Side-chain swaps in a minibinder against a polyketide cyclase

The target is a polyketide cyclase with the sequence: MSRIRGTLDIARPVEEVFDFVADQRNEPAYNPRMTASTMLTDGPVGVGTRFAATVLSRGKPLGVTIEVTGFDRPRRMATRSVMAGAVVEGEVRLEPTSGGTRFSWDWTVTLGGPGRFAGPAIALIGRHQERTIWTGLKHHLEQDVSGEAQGEKRADAQRDETERHGVDG

The starting binder has the sequence: GLNLSEEEKEELFDAFVEWLLGWLIKRGYNSSALLSFEKFKKLKAEFTKEVAKYYPDLDADIEDFLKNMSAEKAYEKIKKELDN

Predicted complex (target, then binder):
Amino acid sequence: MSRIRGTLDIARPVEEVFDFVADQRNEPAYNPRMTASTMLTDGPVGVGTRFAATVLSRGKPLGVTIEVTGFDRPRRMATRSVMAGAVVEGEVRLEPTSGGTRFSWDWTVTLGGPGRFAGPAIALIGRHQERTIWTGLKHHLEQDVSGEAQGEKRADAQRDETERHGVDG
Amino acid sequence: GLNLSEEEKEELFDAFVEWLLGWLIKRGYNSSALLSFEKFKKLKAEFTKEVAKYYPDLDADIEDFLKNMSAEKAYEKIKKELDN
């Protein structure tokens, strides 16, 4: 077994960050290796919700099944993900801060394949892959294109600024 | 590629060398006398393919790191460990 942990700060409100991450159909928007994510269960996201996702591995599809195993909005979501060569179990945790959200992940990885020495190398690579994914989430949410909260506040003012162009990208 | 600091590159190098050492011992290469540099390079390539097959989510990062690591440094470190 290998343990992967990390944390980063996201300059968005904790409820916004949680709701975006919890609906794992959103992951293709910030994980460039994930091409699809569909919900296999009905109803709102919660314990027992399952997703089928596809990631590209060297251009080839790799299937991932994700089940929500814990759900404490907006602070915590636990999941179990199954893919070829690995089972990943654990949680993301969110804490509000003065600047937004402290986003943390804590995964236990159970590896198939070669023996006891596999864990340290795979954990280090996995740690960097996870940081890349969540850095992508940070950038996605902070670019001011997250729809719901901004669209509800001053949509006319923001659309007017965007139409005048040369100011915002 | 992985965006690693020099310290992280050294950590990953050491982790892969420990893994490769264990993999070689399991295959009967338990003495430096059994392991020429040319044979080591072939075995390292076999190791790389085998590891990438087991972890397809990580296969590009594994192959990139293992291809770019110094085979000579890895070989010398493994020979030292086998001689102990």

All structures and changes in binding described here are computational predictions, not experimental observations.

1. For the starting binder, swapping Trp19 to Ile is predicted to hinder binding. Trp19, in the first helix, lies against target Pro114, Phe117, Ala118, Ala121 and Ile122, whereas the mutant cannot be placed reliably on the target. Isoleucine probably covers too little of this broad nonpolar patch to stand in for an indole ring.

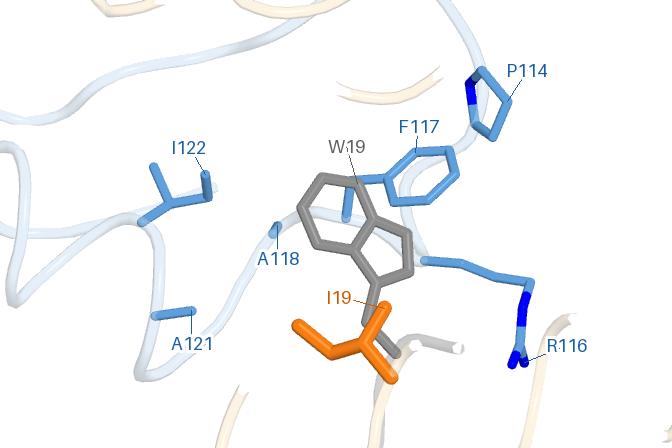
Binder Trp19 to Ile, with the old side chain in gray, the new one in orange, and target residues including Pro114, Phe117 and Ala121 in blue. Here and below, any dashes link polar atoms that lie close in one sampled model; the description keeps to bonds found in a majority of the models.

2. For binding to the target, Glu63 to Ile is computed to be harmful. Glu63, in the binder's third helix, forms a salt bridge with target Arg58, which isoleucine cannot do. The mutant has no dependable bound structure, so it is unclear whether that loss is the cause.

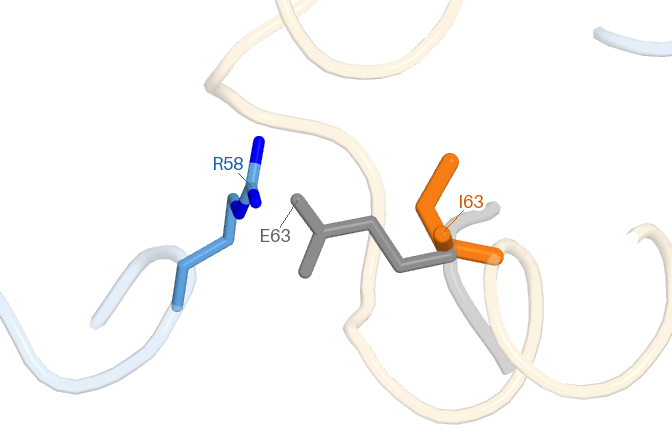
Binder Glu63 to Ile, beside target Arg58.

3. Introduced into the binder, Tyr55 to His gives a lower predicted affinity. From the loop after the second helix, Tyr55 touches target Leu111, Pro114 and Ile122 and hydrogen-bonds to the backbone of target Gly112. The mutant's placement is uncertain, but the shorter, more polar histidine may be unable to serve both roles.

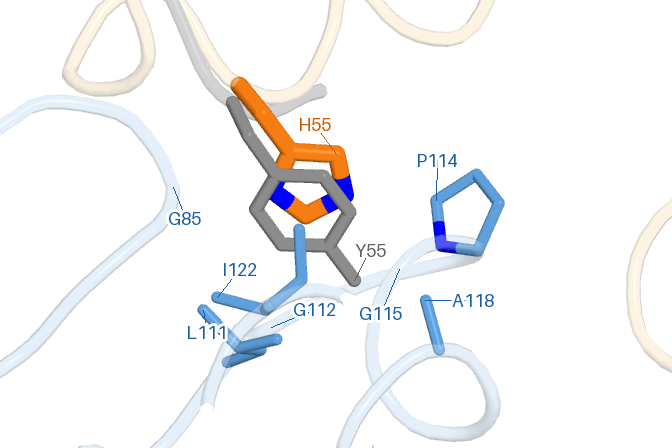
Binder Tyr55 to His, with target Leu111, Gly112, Pro114 and Ile122.

4. When Trp19 to Leu is tried, modelled binding drops. No convincing arrangement replaces the tryptophan's contacts between target Pro114 and Ile122. Since leucine and isoleucine both fall short, this patch seems to need a large, flat side chain as well as a nonpolar one.

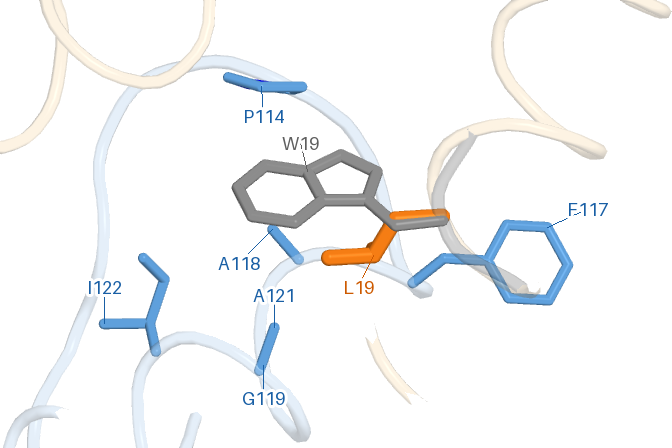
Binder Trp19 to Leu, overlaid on the earlier design's pose, with target Pro114, Phe117, Ala118 and Ala121.

5. Glu8 to Arg is expected to weaken binding. Glu8, in the binder's first helix, hydrogen-bonds to target His128, and the mutant settles into no clear position. A positive charge near target Arg127 could be unfavorable, although no reliable structure confirms this.

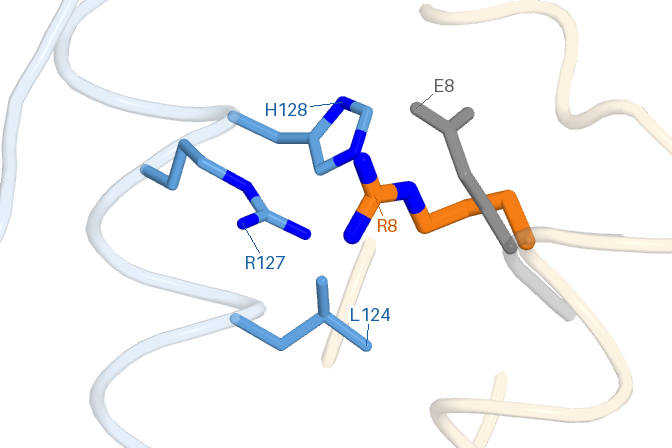
Binder Glu8 to Arg, overlaid on the earlier design's pose, with target Leu124, Arg127 and His128.

6. The Ile62 to Lys form of the binder is predicted to grip the target less tightly. Ile62, in the third helix, only grazes target Ile122 and Ile125, and the mutant's contacts cannot be assigned with confidence. Bringing a charge toward these nonpolar residues plausibly costs more than such light contact would suggest. The starting design remains the current lead.

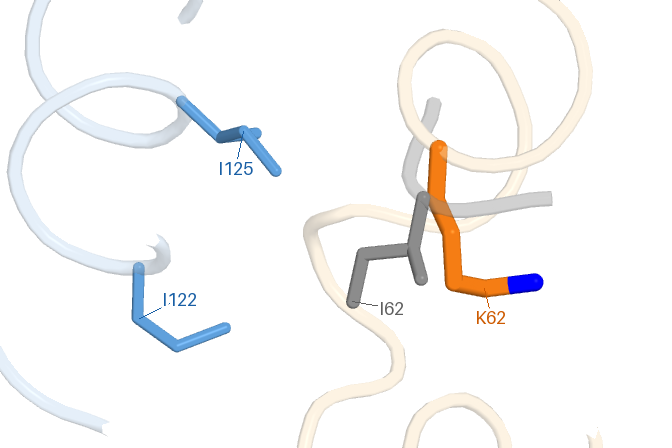
Binder Ile62 to Lys, overlaid on the earlier design's pose, with target Ile122 and Ile125.

7. For this binder, Asp57 to Phe greatly helps predicted binding. In the loop between the second and third helices, Asp57 forms a salt bridge with target Arg33 and touches target Met83. Phenylalanine gives up the salt bridge, keeps the Met83 contact and a backbone hydrogen bond to Arg33, and reaches target Gly85, Ala86 and Ile122. Elsewhere, binder Ile62 settles against target Ile122, while binder Tyr55 leaves target Pro114. Burying a ring among largely nonpolar residues appears to outweigh the charge pair. This mutant becomes the current lead.

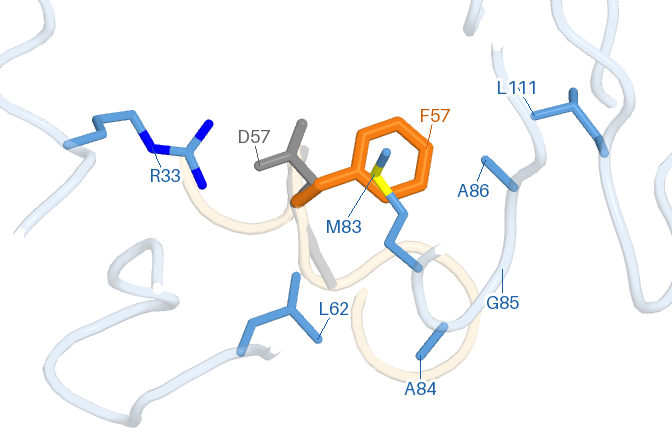
Binder Asp57 to Phe, with target Arg33, Met83, Gly85 and Ala86.

8. Ala60 to Trp is harmful to modelled binding. Ala60, early in the binder's third helix, touches target Arg58 and makes a backbone hydrogen bond to it, whereas tryptophan lies against target Ile125 instead. Binder Trp19, Phe57 and Asp59 gain contacts, but binder Ala15 and Trp19 lose target Ala121, and binder Phe16 loses target Ile125. The bulky ring may be accommodated at the first helix's expense.

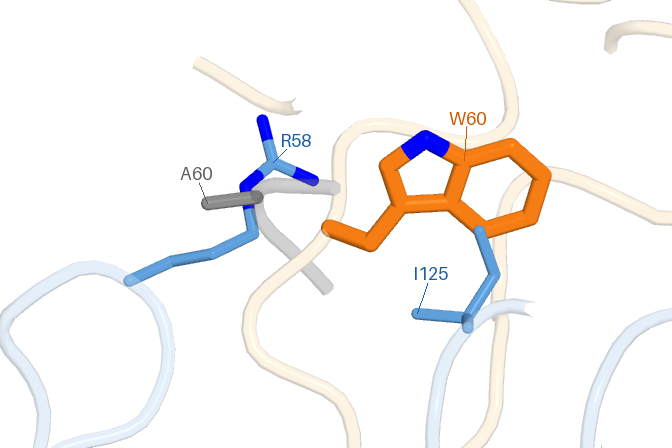
Binder Ala60 to Trp, with target Arg58 and Ile125.

9. Introduced into the current lead, Pro56 to Met compromises the computed affinity. This loop proline rests on target Leu62 and Ala84. Methionine keeps Leu62 and a backbone hydrogen bond to target Ser57, and adds one to target Arg33, but loses Ala84. Among other shifts, the hydrogen bonds from binder Tyr55 to target Gly112 and from binder Glu8 to target His128 disappear. Proline's rigidity may hold the loop in a shape that suits its neighbors.

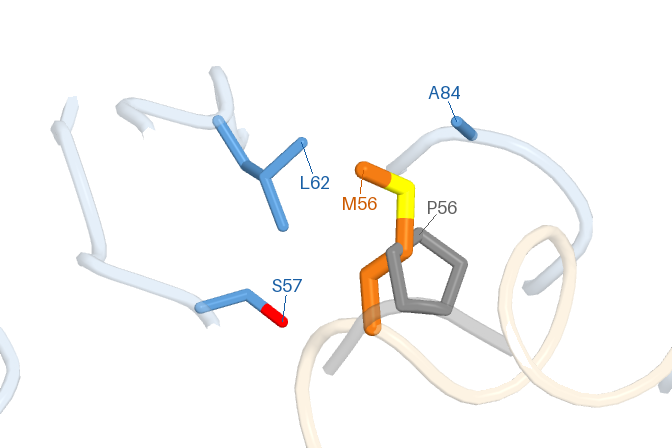
Binder Pro56 to Met, with target Ser57, Leu62 and Ala84.

10. With Leu4 to Ile, predicted binding holds steady. Either side chain, in the binder's N-terminal loop, leans on target His128, which gains a hydrogen bond from the backbone of binder Asn3 and loses one from binder Glu8. This contact seems indifferent to where the side chain branches, and the swap is not kept.

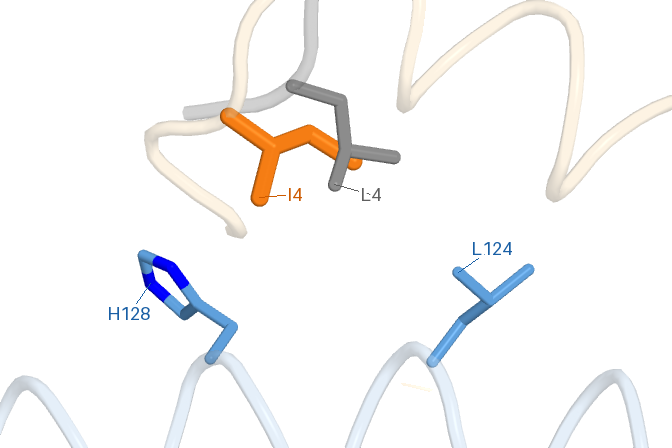
Binder Leu4 to Ile, with target Leu124 and His128.

11. Leu12 to Val is expected to weaken binding severely. Both residues, in the binder's first helix, touch target Ala121, Leu124 and Ile125. However, binder Ala15 loses target Pro120, and binder Trp19 loses target Phe117 and Ala121 while gaining Pro114. New polar contacts from binder Asn3 and Glu8 do not compensate. The shorter valine, which also favors helices less, may reach its partners only by shifting the helix.

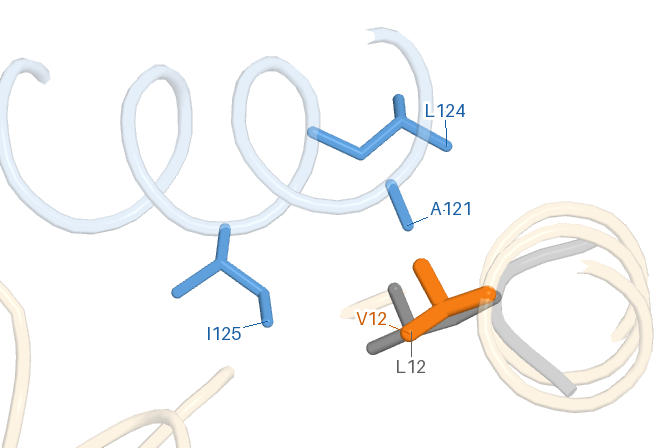
Binder Leu12 to Val, with target Ala121, Leu124 and Ile125.

12. The Ala15 to Met form is modelled to grip the target about as tightly as the current lead. At this first-helix position, both residues meet target Pro120 and Ala121. The longer side chain finds no additional partner, which may explain the lack of benefit, and alanine stays.

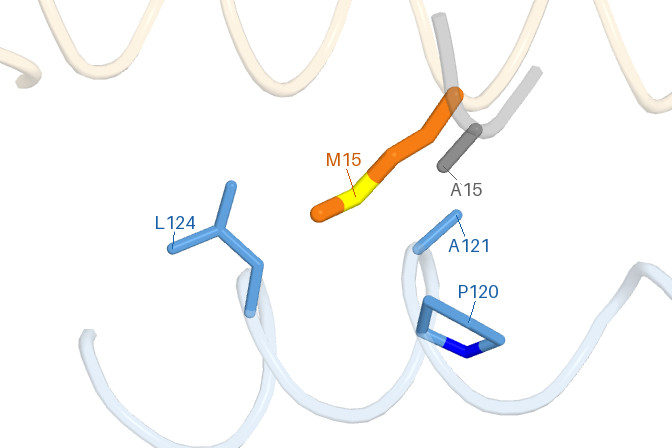
Binder Ala15 to Met, with target Pro120, Ala121 and Leu124.

13. For this binder, Lys26 to Glu is predicted to help binding. Lys26, in the first helix, has no lasting contact with the target, whereas glutamate rests against target Phe117. Binder Ile62 gains target Ile125, although binder Leu2, Glu8 and Tyr55 each lose a contact. The benefit may come from the Phe117 contact, from removing a positive charge near target Arg116, or from both. This mutant, which retains Phe57, becomes the current lead.

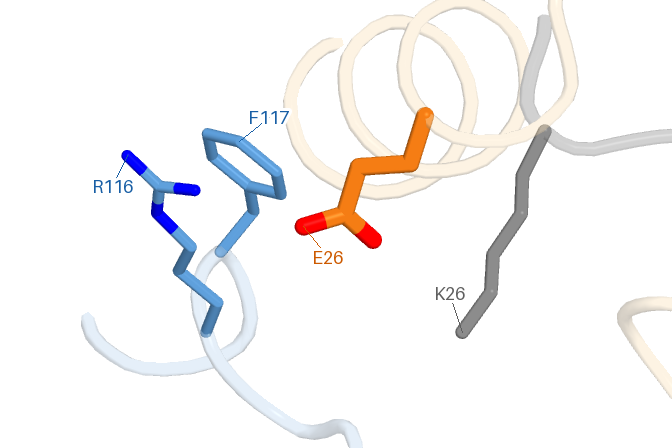
Binder Lys26 to Glu, with target Arg116 and Phe117.

14. Glu63 to Ile, now made in the current lead, is highly beneficial to computed binding. Isoleucine forfeits the salt bridge with target Arg58 but still lies against that residue, plausibly along its nonpolar stem. Binder Tyr55 gains a backbone hydrogen bond to Arg58, and target Ile122 now touches binder Phe57 instead of binder Leu58. The same swap is unfavorable in mutant 2, so its effect depends on Phe57, Glu26 or both; perhaps a better-anchored binder no longer needs the charge pair. This mutant becomes the current lead.

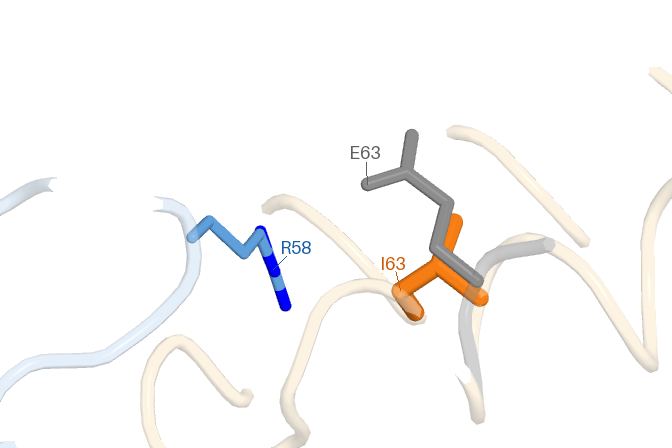
Binder Glu63 to Ile, shown with target Arg58.

15. Introduced into the binder, Leu58 to Lys gives a sharply reduced predicted affinity. This loop leucine touches target Ile125 while its backbone hydrogen-bonds to target Ser57 and Arg58. The mutant has no trustworthy placement, but lysine would presumably bring a positive charge onto a nonpolar surface and close to an arginine.

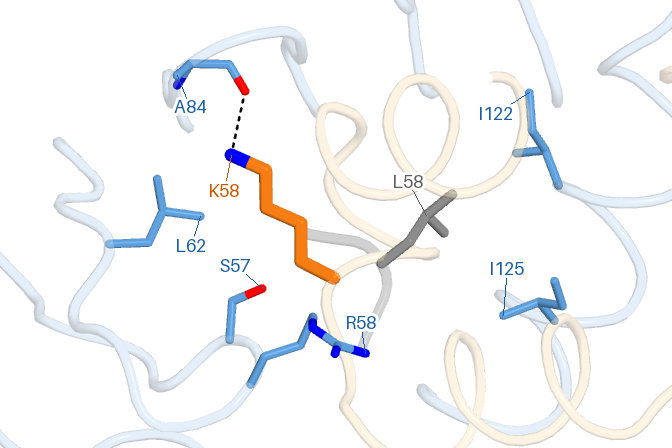
Binder Leu58 to Lys, with target Ser57, Arg58, Ile122 and Ile125.

16. When Glu26 to Leu is tried, modelled binding stays about level. In the current lead, Glu26 touches target Phe117 and forms a salt bridge with target Arg116. Leucine keeps only the Phe117 contact, suggesting that the salt bridge is dispensable. The swap is not carried forward.

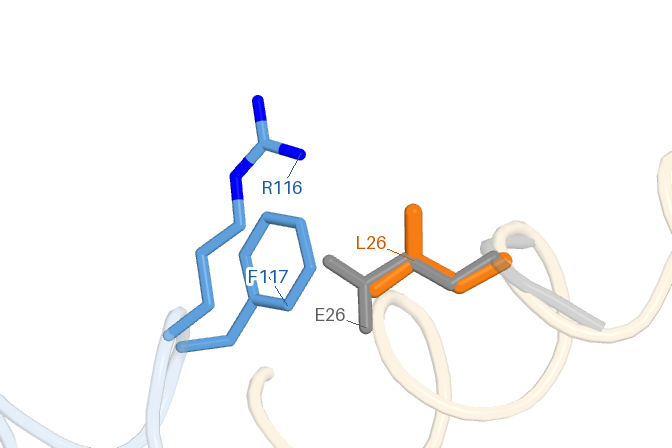
Binder Glu26 to Leu, with target Arg116 and Phe117.

17. Ala60 to Tyr is expected to leave binding much as it is. Tyrosine, like alanine, lies against target Arg58, while target Ser57 gains a contact with binder Asp59 and loses its hydrogen bond to the backbone of binder Leu58. Unlike tryptophan in an earlier lead, this ring stays with Arg58, which may be why it is tolerated. Alanine is retained.

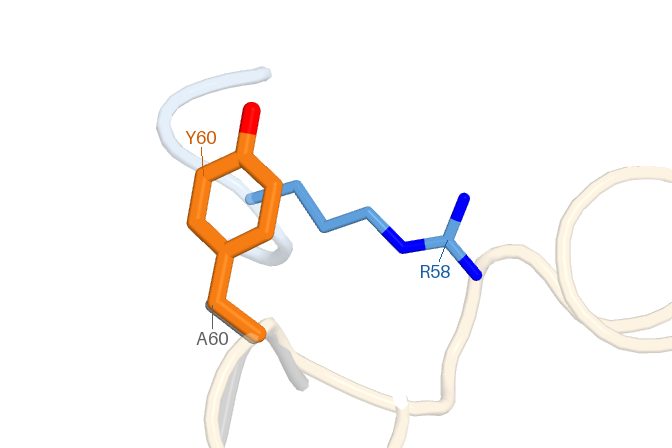
Binder Ala60 to Tyr, beside target Arg58.

18. The Glu26 to Met form is predicted to hold the target about as tightly as the current lead. Like leucine, methionine keeps the contact with target Phe117 and loses the salt bridge with target Arg116, again implying that a negative charge is not essential here. The current lead is unchanged.

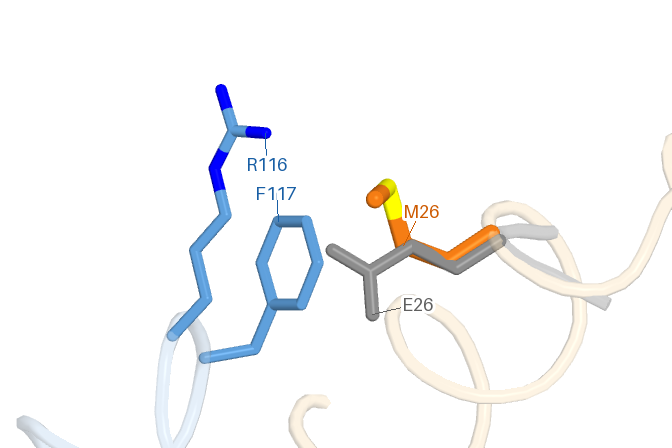
Binder Glu26 to Met, with target Arg116 and Phe117.

The best design overall is mutant 14, which combines Lys26 to Glu, Asp57 to Phe and Glu63 to Ile and is predicted to bind far better than the start. Its sequence is: GLNLSEEEKEELFDAFVEWLLGWLIERGYNSSALLSFEKFKKLKAEFTKEVAKYYPFLDADIIDFLKNMSAEKAYEKIKKELDN

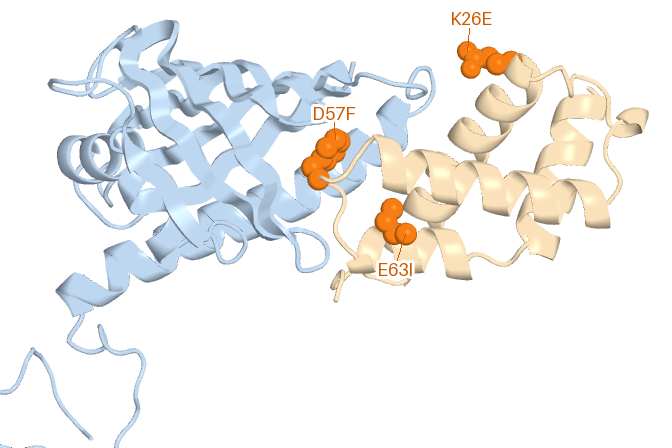
The final complex, with the target in pale blue, the binder in pale orange, and the side chains that differ from the start as orange spheres.

Against this target, the predictions favor a largely nonpolar interface carried by two parts of the binder. In the first helix, they favor the reach of leucine at position 12 and a broad aromatic ring at 19, which together cover the target from Phe117 to Ile125. Position 26 does better with glutamate than with lysine, and leucine or methionine serves about equally well. Isoleucine at 4 and methionine at 15 are tolerated but add nothing evident.

In the loop after the second helix and the start of the third, the predictions favor tyrosine at 55, proline at 56, leucine at 58 and especially phenylalanine at 57, set against target Met83, Ala86, Leu111 and Ile122. The loop's backbone supplies hydrogen bonds to target Arg33, Ser57 and Arg58. Isoleucine at 63 is strongly favored with binder Phe57 and Glu26 in place, though not in the starting design. The changes to avoid, according to the predictions, are smaller side chains at 12, 19 and 55, methionine at 56, tryptophan at 60, and a positive charge at 8, 58 or 62.